Sequence swaps in a minibinder against a DUF4298 domain-containing protein

The target was a DUF4298 domain-containing protein from Peptoniphilaceae.

Target sequence: MADINKIKEMEEILNKNTKEVEDFRKALEKFKNSQKDYKKLSDYYSSEEYMKDLEESNQGKIDPEISQGIFSEDLVYDLLGDNYYLAVDMLELATEIIKNN

Starting binder sequence: NKLRPSQREDPTYEGHQEFLALVKRQMRKDAIVKIEKMIAELTVVRAETQAKRDASGDGAQVESDDAYLAVLDAFIALLSAILAKIKAQQ

Structure prediction before any mutation:
Amino acid sequence: MADINKIKEMEEILNKNTKEVEDFRKALEKFKNSQKDYKKLSDYYSSEEYMKDLEESNQGKIDPEISQGIFSEDLVYDLLGDNYYLAVDMLELATEIIKNN
Amino acid sequence: NKLRPSQREDPTYEGHQEFLALVKRQMRKDAIVKIEKMIAELTVVRAETQAKRDASGDGAQVESDDAYLAVLDAFIALLSAILAKIKAQQ
Repeated sequence: MADINKIKEMEEILNKNTKEVEDFRKALEKFKNSQKDYKKLSDYYSSEEYMKDLEESNQGKIDPEISQGIFSEDLVYDLLGDNYYLAVDMLELATEIIKNN
Repeated sequence: NKLRPSQREDPTYEGHQEFLALVKRQMRKDAIVKIEKMIAELTVVRAETQAKRDASGDGAQVESDDAYLAVLDAFIALLSAILAKIKAQQ
């Protein structure tokens, strides 16, 4: 005799996990598509031009109406770390999925 | 252990480049530790799967275990290749 409550529970899990997979796939595609722009920013941050622009920002020579978060102590720096460690997180997740199959 | 831009000794472009190199080296060190752990965990699962496969008298079970061993081997090989490349950058 079938356990109806267990069947209902498994159906709920199926529906929830199906949605989670689809939502994650969409987010992953968006993130993948952003990587060209990320590289452009990362290359600028590593450049001599960045250091010259930072100095001008520090001297108040850049229009204060322009957002200058790219010259903040932490914002680009934090993004570089977040981007790199997220790649490691994705490997960890893939490892967990394969390990438990 | 996170290096911060304010901890940079030399505020010039050269100092910025040295700082970025140190940060990237630390990120690679952290990644190496994590990837080595992933490989170790998969290796344990592989050994367990191999033992189950070798003890089985059921052809369908053996076929299923062989398919899984192939996936484990492929992923371990991928992680090992990534690990080697990161270590070569150190």

All structures and binding changes described here were computational predictions, not experimental observations.

The first candidate changed binder Lys2 to Arg, Ala31 to Glu and Tyr68 to Phe. Lys2, in the N-terminal loop, had touched target Tyr77 and paired with Asp78, while Ala31 in helix 1 met target Tyr84. Tyr68 in helix 2 lay against target Asn101 and hydrogen-bonded to the backbone of Ile98 and Lys99. The predicted effect was strongly negative, and no reliable complex emerged. Losing the hydroxyl or crowding Tyr84 with a carboxylate may have contributed.

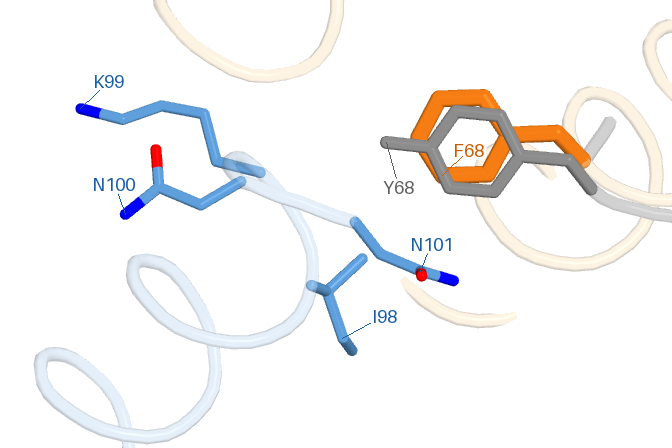
Binder Tyr68 to Phe near target Ile98, Lys99 and Asn101, with the old side chain gray, the new one orange and the target blue. Throughout, dashed lines are the polar contacts of just the one model drawn; only those that persist from model to model count as bonds in the text.

The second candidate changed Tyr13 to Leu and Lys24 to Tyr, both in helix 1. Tyr13 had rested on target Ser47, Glu48 and Met51, whereas Lys24 only grazed target Ser46. The modelled interaction got stronger, and this became the current lead. Leu13 kept the Glu48 and Met51 contacts, and Tyr24 reached target Tyr84. The added aromatic packing was a plausible cause, although neither swap was tested alone.

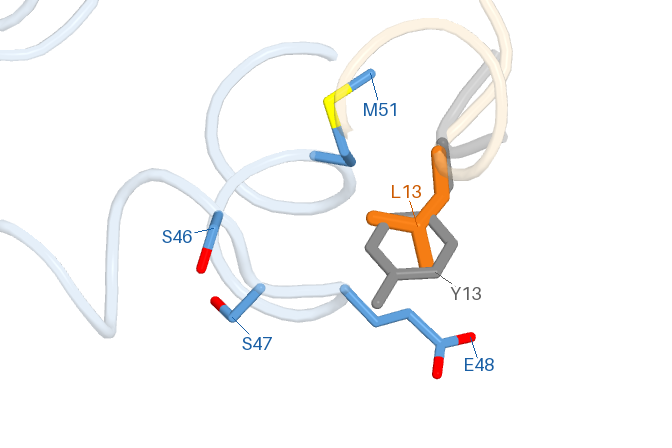
Binder Tyr13 to Leu beside target Ser47, Glu48 and Met51.

Next came Met27 to Glu, Lys34 to Arg and Leu79 to Gly. In helix 1, Met27 had lain against target Tyr84 and Tyr85, and Lys34 against Val88; Leu79 in helix 2 brushed target Leu91 and Thr95. The combination was predicted to be highly deleterious and gave no dependable binding mode. Glutamate probably suited the aromatic patch poorly, and glycine tends to destabilize helices.

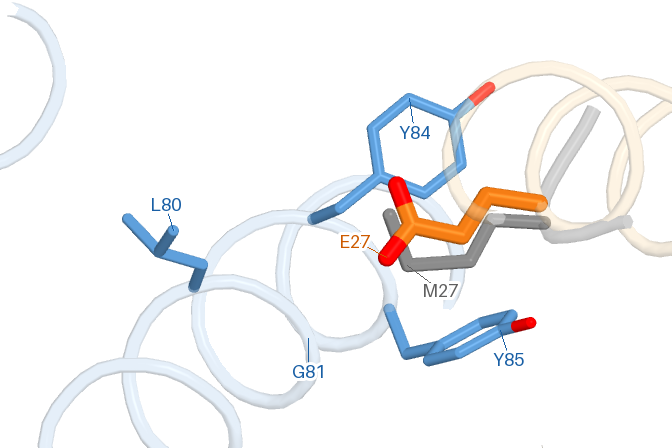
Binder Met27 to Glu near target Tyr84 and Tyr85.

Another candidate changed Leu42 to Lys and Val45 to Thr in helix 1. Both original residues had contacted target Lys99, and Leu42 also met Thr95. The modelled interaction became much weaker, with no trustworthy placement of the binder. The swaps may have removed nonpolar cover from Lys99 while bringing a like charge near it.

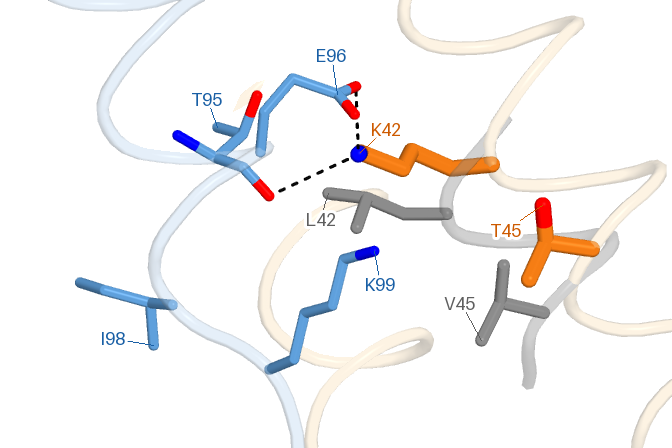
Binder Leu42 to Lys and Val45 to Thr near target Thr95 and Lys99.

Lys2 to Glu and Leu3 to Ala were combined with Asp30 to Ala in helix 1. Besides Lys2's contacts with target Tyr77 and Asp78, Leu3 had made a backbone hydrogen bond to Tyr77, and Asp30 a hydrogen bond to target Tyr85. The predicted effect was negative. Both loop positions disengaged, Ala30 merely touched Tyr85, and binder Tyr24 left target Tyr84. New contacts elsewhere apparently failed to offset the lost polar bonds.

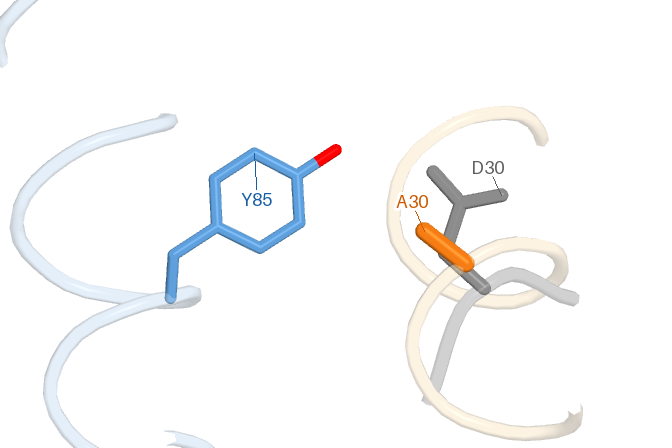
Binder Asp30 to Ala beside target Tyr85.

The following candidate carried Arg4 to Ser, Leu13 to Phe and Met38 to Asp. Arg4, in the loop, had formed salt bridges with target Asp74 and Asp78, and Leu13 touched Glu48 and Met51. Met38 in helix 1 covered target Leu91, Glu92 and Thr95. The modelled interaction weakened sharply. Phe13 added target Ser47, but Ser4 made no lasting contact and Asp38 lost Leu91. Removing the salt bridges and placing an acid beside Glu92 were both plausible costs.

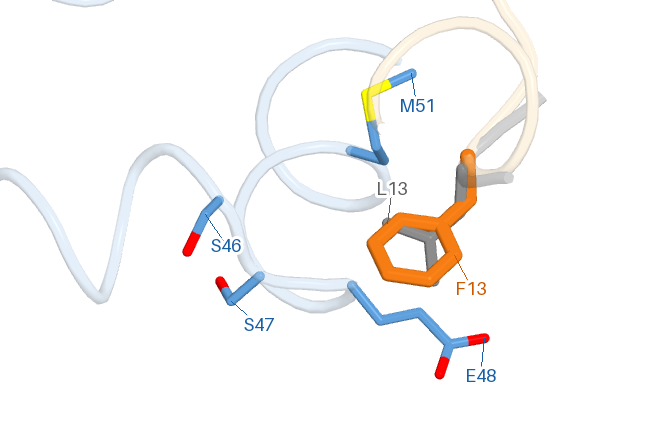
Binder Leu13 to Phe beside target Ser47, Glu48 and Met51.

Arg4 to Tyr was then paired with Tyr24 to Lys, altering the residues that engaged the target's two aspartates and Tyr84, respectively. This was predicted to be deleterious. Tyr4 lay against target Asp74 and Tyr77 but could form no salt bridge, and Lys24 found no stable partner. Either loss could have explained the result.

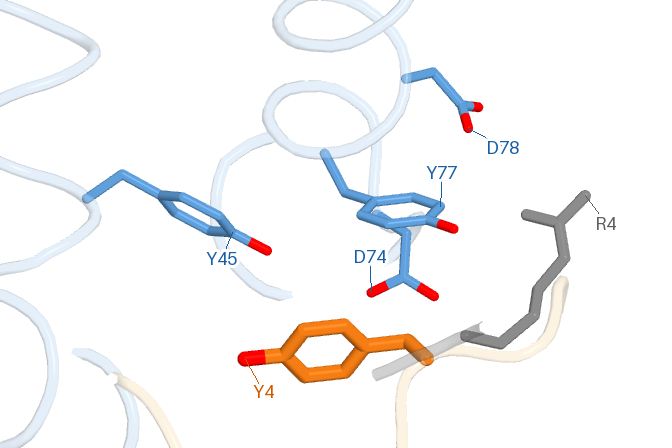
Binder Arg4 to Tyr near target Asp74, Tyr77 and Asp78.

A further candidate combined Ala31 to Leu, Tyr68 to Ile and Phe75 to Ile. Ala31 had skimmed target Tyr84 and Val88, Tyr68 bonded to the target backbone, and Phe75 in helix 2 sat on target Ala94, Thr95 and Ile98. The predicted effect was severely negative, leaving no reliable complex. Isoleucine offers neither a hydroxyl nor a broad ring, so helix 2 may have lost its hold.

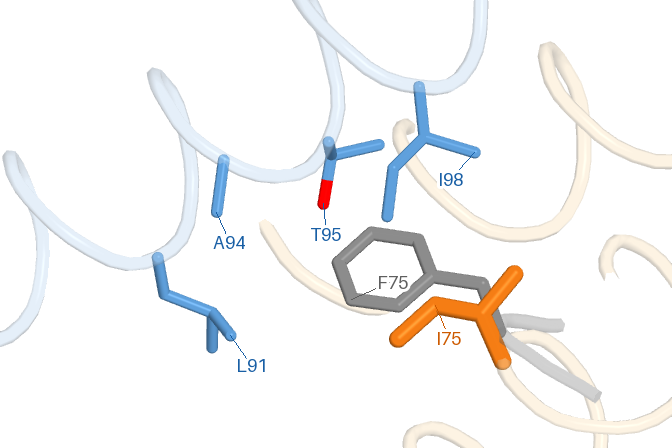
Binder Phe75 to Ile near target Ala94, Thr95 and Ile98.

Arg4 to Lys came with Gln17 to Asn and Glu41 to Arg in helix 1. Arg4 had bridged target Asp74 and Asp78, Gln17 bonded to the backbone of target Ser46, and Glu41 paired with target Lys99 close to the like-charged Glu96. The modelled interaction got far weaker. Asn17 kept the bond and Arg41 paired with target Glu92 and Glu96, but Lys4 held no steady contact. Charge alone may not have replaced arginine's broad guanidinium group.

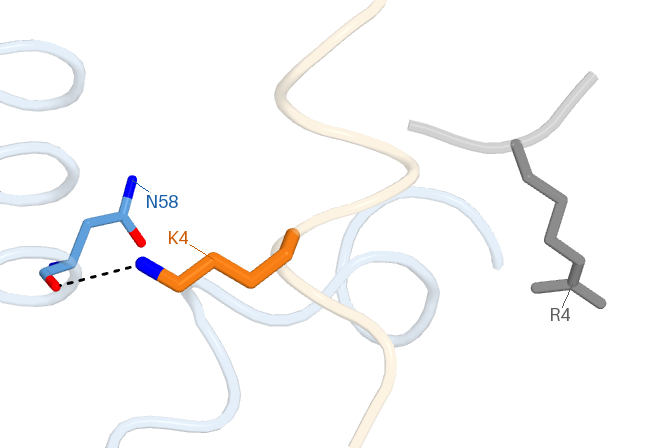
Binder Arg4 to Lys, with the old binder laid onto the new pose and target Asn58 drawn.

The next swaps were Lys2 to Val, Leu13 to Met and Met27 to Val. The old residues had contacted target Tyr77 and Asp78, Glu48 and Met51, and Tyr84 and Tyr85, respectively. The predicted effect was negative. Val2 disengaged, Met13 added target Ser47, and Val27 still reached both tyrosines. Valine's low helix propensity may have mattered at position 27, but the contacts gave no clear explanation.

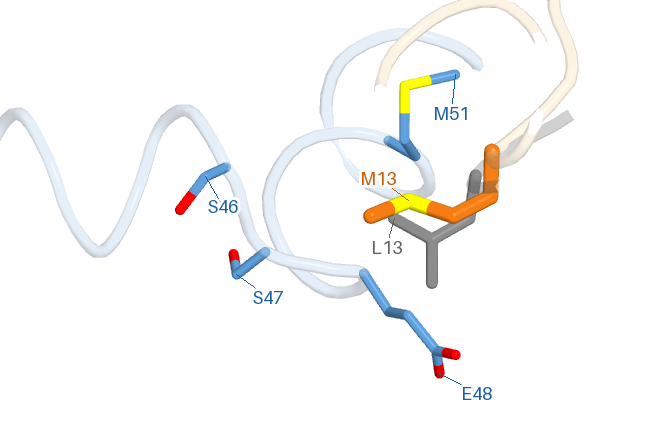
Binder Leu13 to Met beside target Ser47, Glu48 and Met51.

Lys2 to Leu, Lys29 to Arg and Phe75 to Tyr were tested together. Lys2 had paired with target Asp78, Lys29 in helix 1 had no stable partner, and Phe75 covered target Ala94, Thr95 and Ile98. The set was predicted to be beneficial and became the current lead. Tyr75 retained that packing and added hydrogen bonds to target Thr95 and the Leu91 backbone. These bonds were the likeliest gain, since Leu2 only grazed the target and Arg29 remained unengaged.

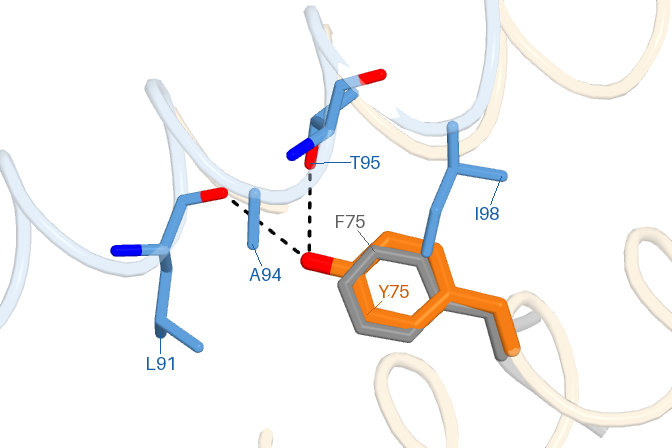
Binder Phe75 to Tyr beside target Leu91, Ala94, Thr95 and Ile98.

The subsequent candidate carried Leu2 to Phe, Leu20 to Tyr and Tyr68 to Ala. Leu2 had brushed target Tyr77 and Tyr85, Leu20 in helix 1 rested on target Tyr45 and Ser46, and Tyr68 bonded to the backbone of target Ile98 and Lys99. The modelled interaction weakened. Tyr20 gained a hydrogen bond to target Ser42 and contact with Leu80, but Ala68 lost touch and the loop's contacts shifted. The missing Tyr68 bonds probably helped to outweigh the gains.

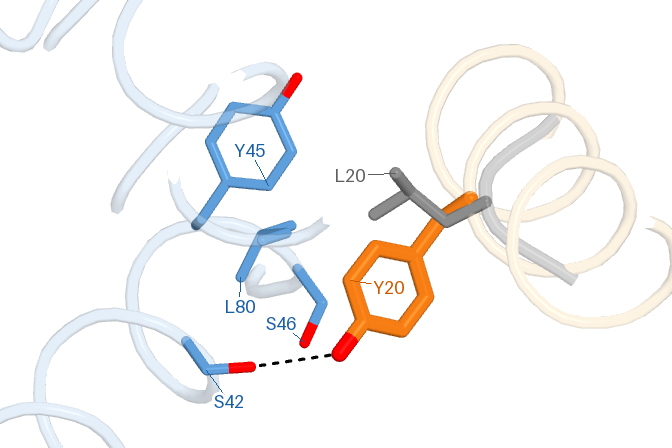
Binder Leu20 to Tyr among target Ser42, Tyr45, Ser46 and Leu80.

Gln17 to Glu, Asp30 to Asn and Tyr75 to Phe followed. The original residues had hydrogen-bonded to target Ser46, to Tyr85, and to Leu91 and Thr95, respectively. The predicted effect was strongly negative. Asn30 preserved its bond, but Glu17 disengaged and Phe75 kept only its packing. Both of the latter swaps removed hydrogen-bond donors, a likely reason for the decline.

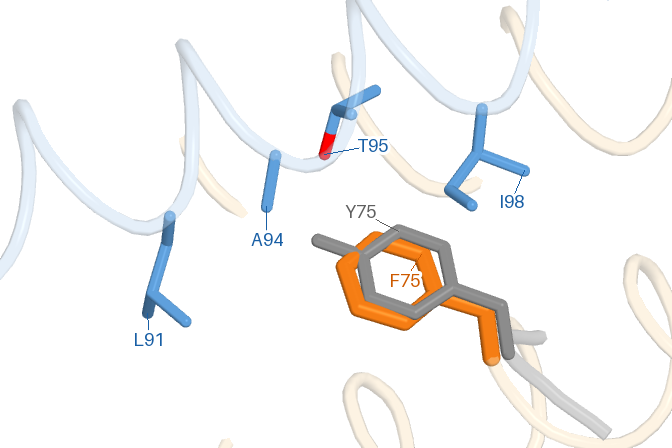
Binder Tyr75 to Phe beside target Leu91, Ala94, Thr95 and Ile98.

Another candidate changed His16 to Met, Tyr24 to His and Met38 to Leu, all in helix 1. His16 had bonded to the backbone of target Tyr45 while nestling against Tyr45, Tyr50 and Met51. Tyr24 met target Tyr84, and Met38 covered Leu91, Glu92 and Thr95. This was predicted to be highly deleterious. Leu38 kept its partners, but His24 disengaged and Met16 touched only target Glu73. Methionine apparently could not reproduce histidine's combination of ring packing and hydrogen bonding.

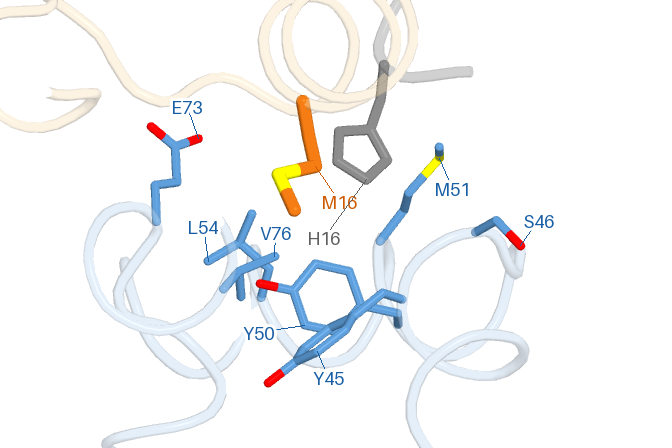
Binder His16 to Met near target Tyr45, Tyr50, Met51 and Glu73.

Leu2 to Asn was paired with Phe19 to Gln. Leu2 had lightly touched target Tyr77 and Tyr85, and Phe19 in helix 1 lay against Tyr77. The modelled interaction got weaker. Asn2 disengaged, Gln19 scarcely reached Tyr77, and the loop lost backbone bonds to target Tyr77 and Glu73. An aromatic neighbor for Tyr77 may have helped to seat the loop.

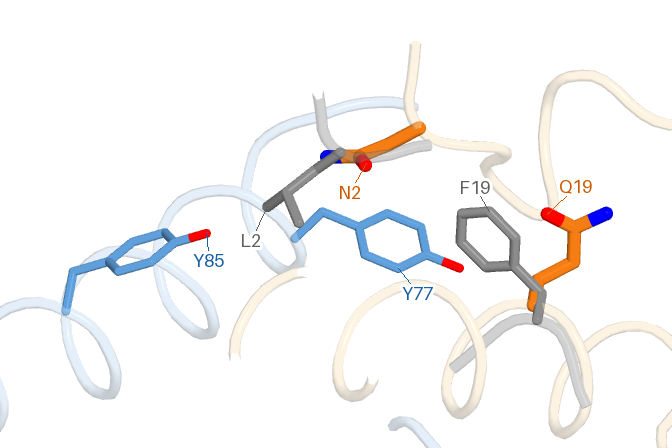
Binder Phe19 to Gln and Leu2 to Asn near target Tyr77 and Tyr85.

Pro11 to Ala in the loop accompanied Val23 to Leu and Glu41 to Lys in helix 1. Pro11 had grazed target Met51, Val23 touched Tyr77, and Glu41 paired with Lys99. The predicted effect was negative. Leu23 additionally reached target Leu80, and Lys41 paired with Glu96 instead. The loop shifted from target Glu73 toward Asp74 and lost its Tyr77 bond, which may have cancelled any local gain.

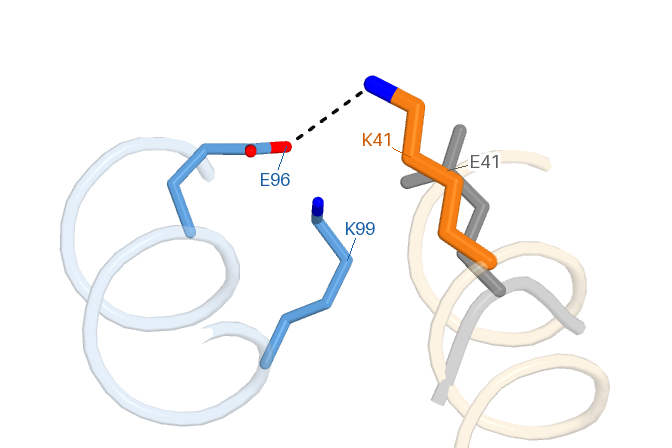
Binder Glu41 to Lys near target Glu96 and Lys99.

Leu2 to Met was next combined with Leu42 to Ala. Leu2 had made only glancing contacts, while Leu42 covered target Thr95 and Lys99. The modelled interaction became much weaker. Met2 settled on target Tyr85, but Ala42 no longer reached the target. Together with the lysine variant, this suggested that position 42 needed nonpolar bulk.

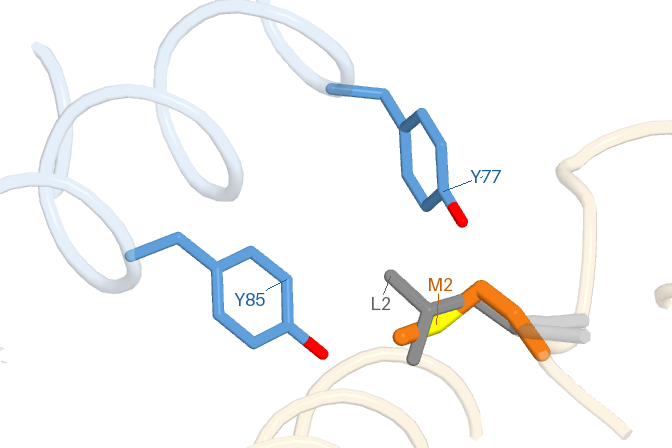
Binder Leu2 to Met near target Tyr77 and Tyr85.

Thr12 to Ser, Met38 to Tyr and Ala74 to Ser formed another candidate. Thr12 in the loop had brushed target Met51, Met38 covered target Leu91, Glu92 and Thr95, and Ala74 in helix 2 had no stable partner. The predicted effect was positive, and the swaps were kept. Binder Tyr38 retained the same partners, binder Leu79 now packed against target Leu91, and the serines added no contacts. The larger ring may have filled this site better, although its contribution was not isolated.

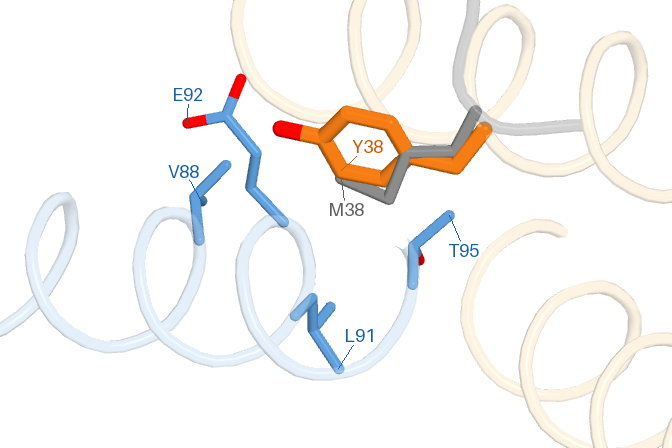
Binder Met38 to Tyr beside target Leu91, Glu92 and Thr95.

That candidate was the best overall, with a confidently modelled interface and far better predicted binding than the start. It carried Lys2 to Leu, Thr12 to Ser, Tyr13 to Leu, Lys24 to Tyr, Lys29 to Arg, Met38 to Tyr, Ala74 to Ser and Phe75 to Tyr.

Final binder sequence: NLLRPSQREDPSLEGHQEFLALVYRQMRRDAIVKIEKYIAELTVVRAETQAKRDASGDGAQVESDDAYLAVLDSYIALLSAILAKIKAQQ

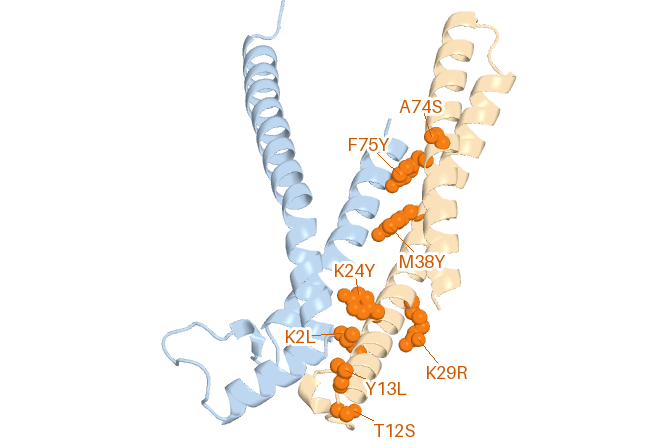
The whole final complex, with the target pale blue, the binder pale orange and side chains that differ from the start as orange spheres.

Because swaps came in groups, preferences at single positions remained inferences. Along the target's C-terminal helix, the predictions favored binder tyrosines at position 24 against Tyr84, at 38 over Leu91, at 75 bonding to Leu91 and Thr95, and at 68 bonding to the backbone of Ile98 and Lys99. They also favored nonpolar bulk at binder positions 27 and 42. Elsewhere, they favored binder Arg4 for target Asp74 and Asp78, binder His16 and Gln17 as donors to the backbone of target Tyr45 and Ser46, and binder Phe19 against target Tyr77. The salt bridge from binder position 2 appeared dispensable. The predictions disfavored candidates that put charges on nonpolar patches, shortened packing side chains, removed hydrogen-bond donors or displaced the binder's loop, even when new contacts formed elsewhere.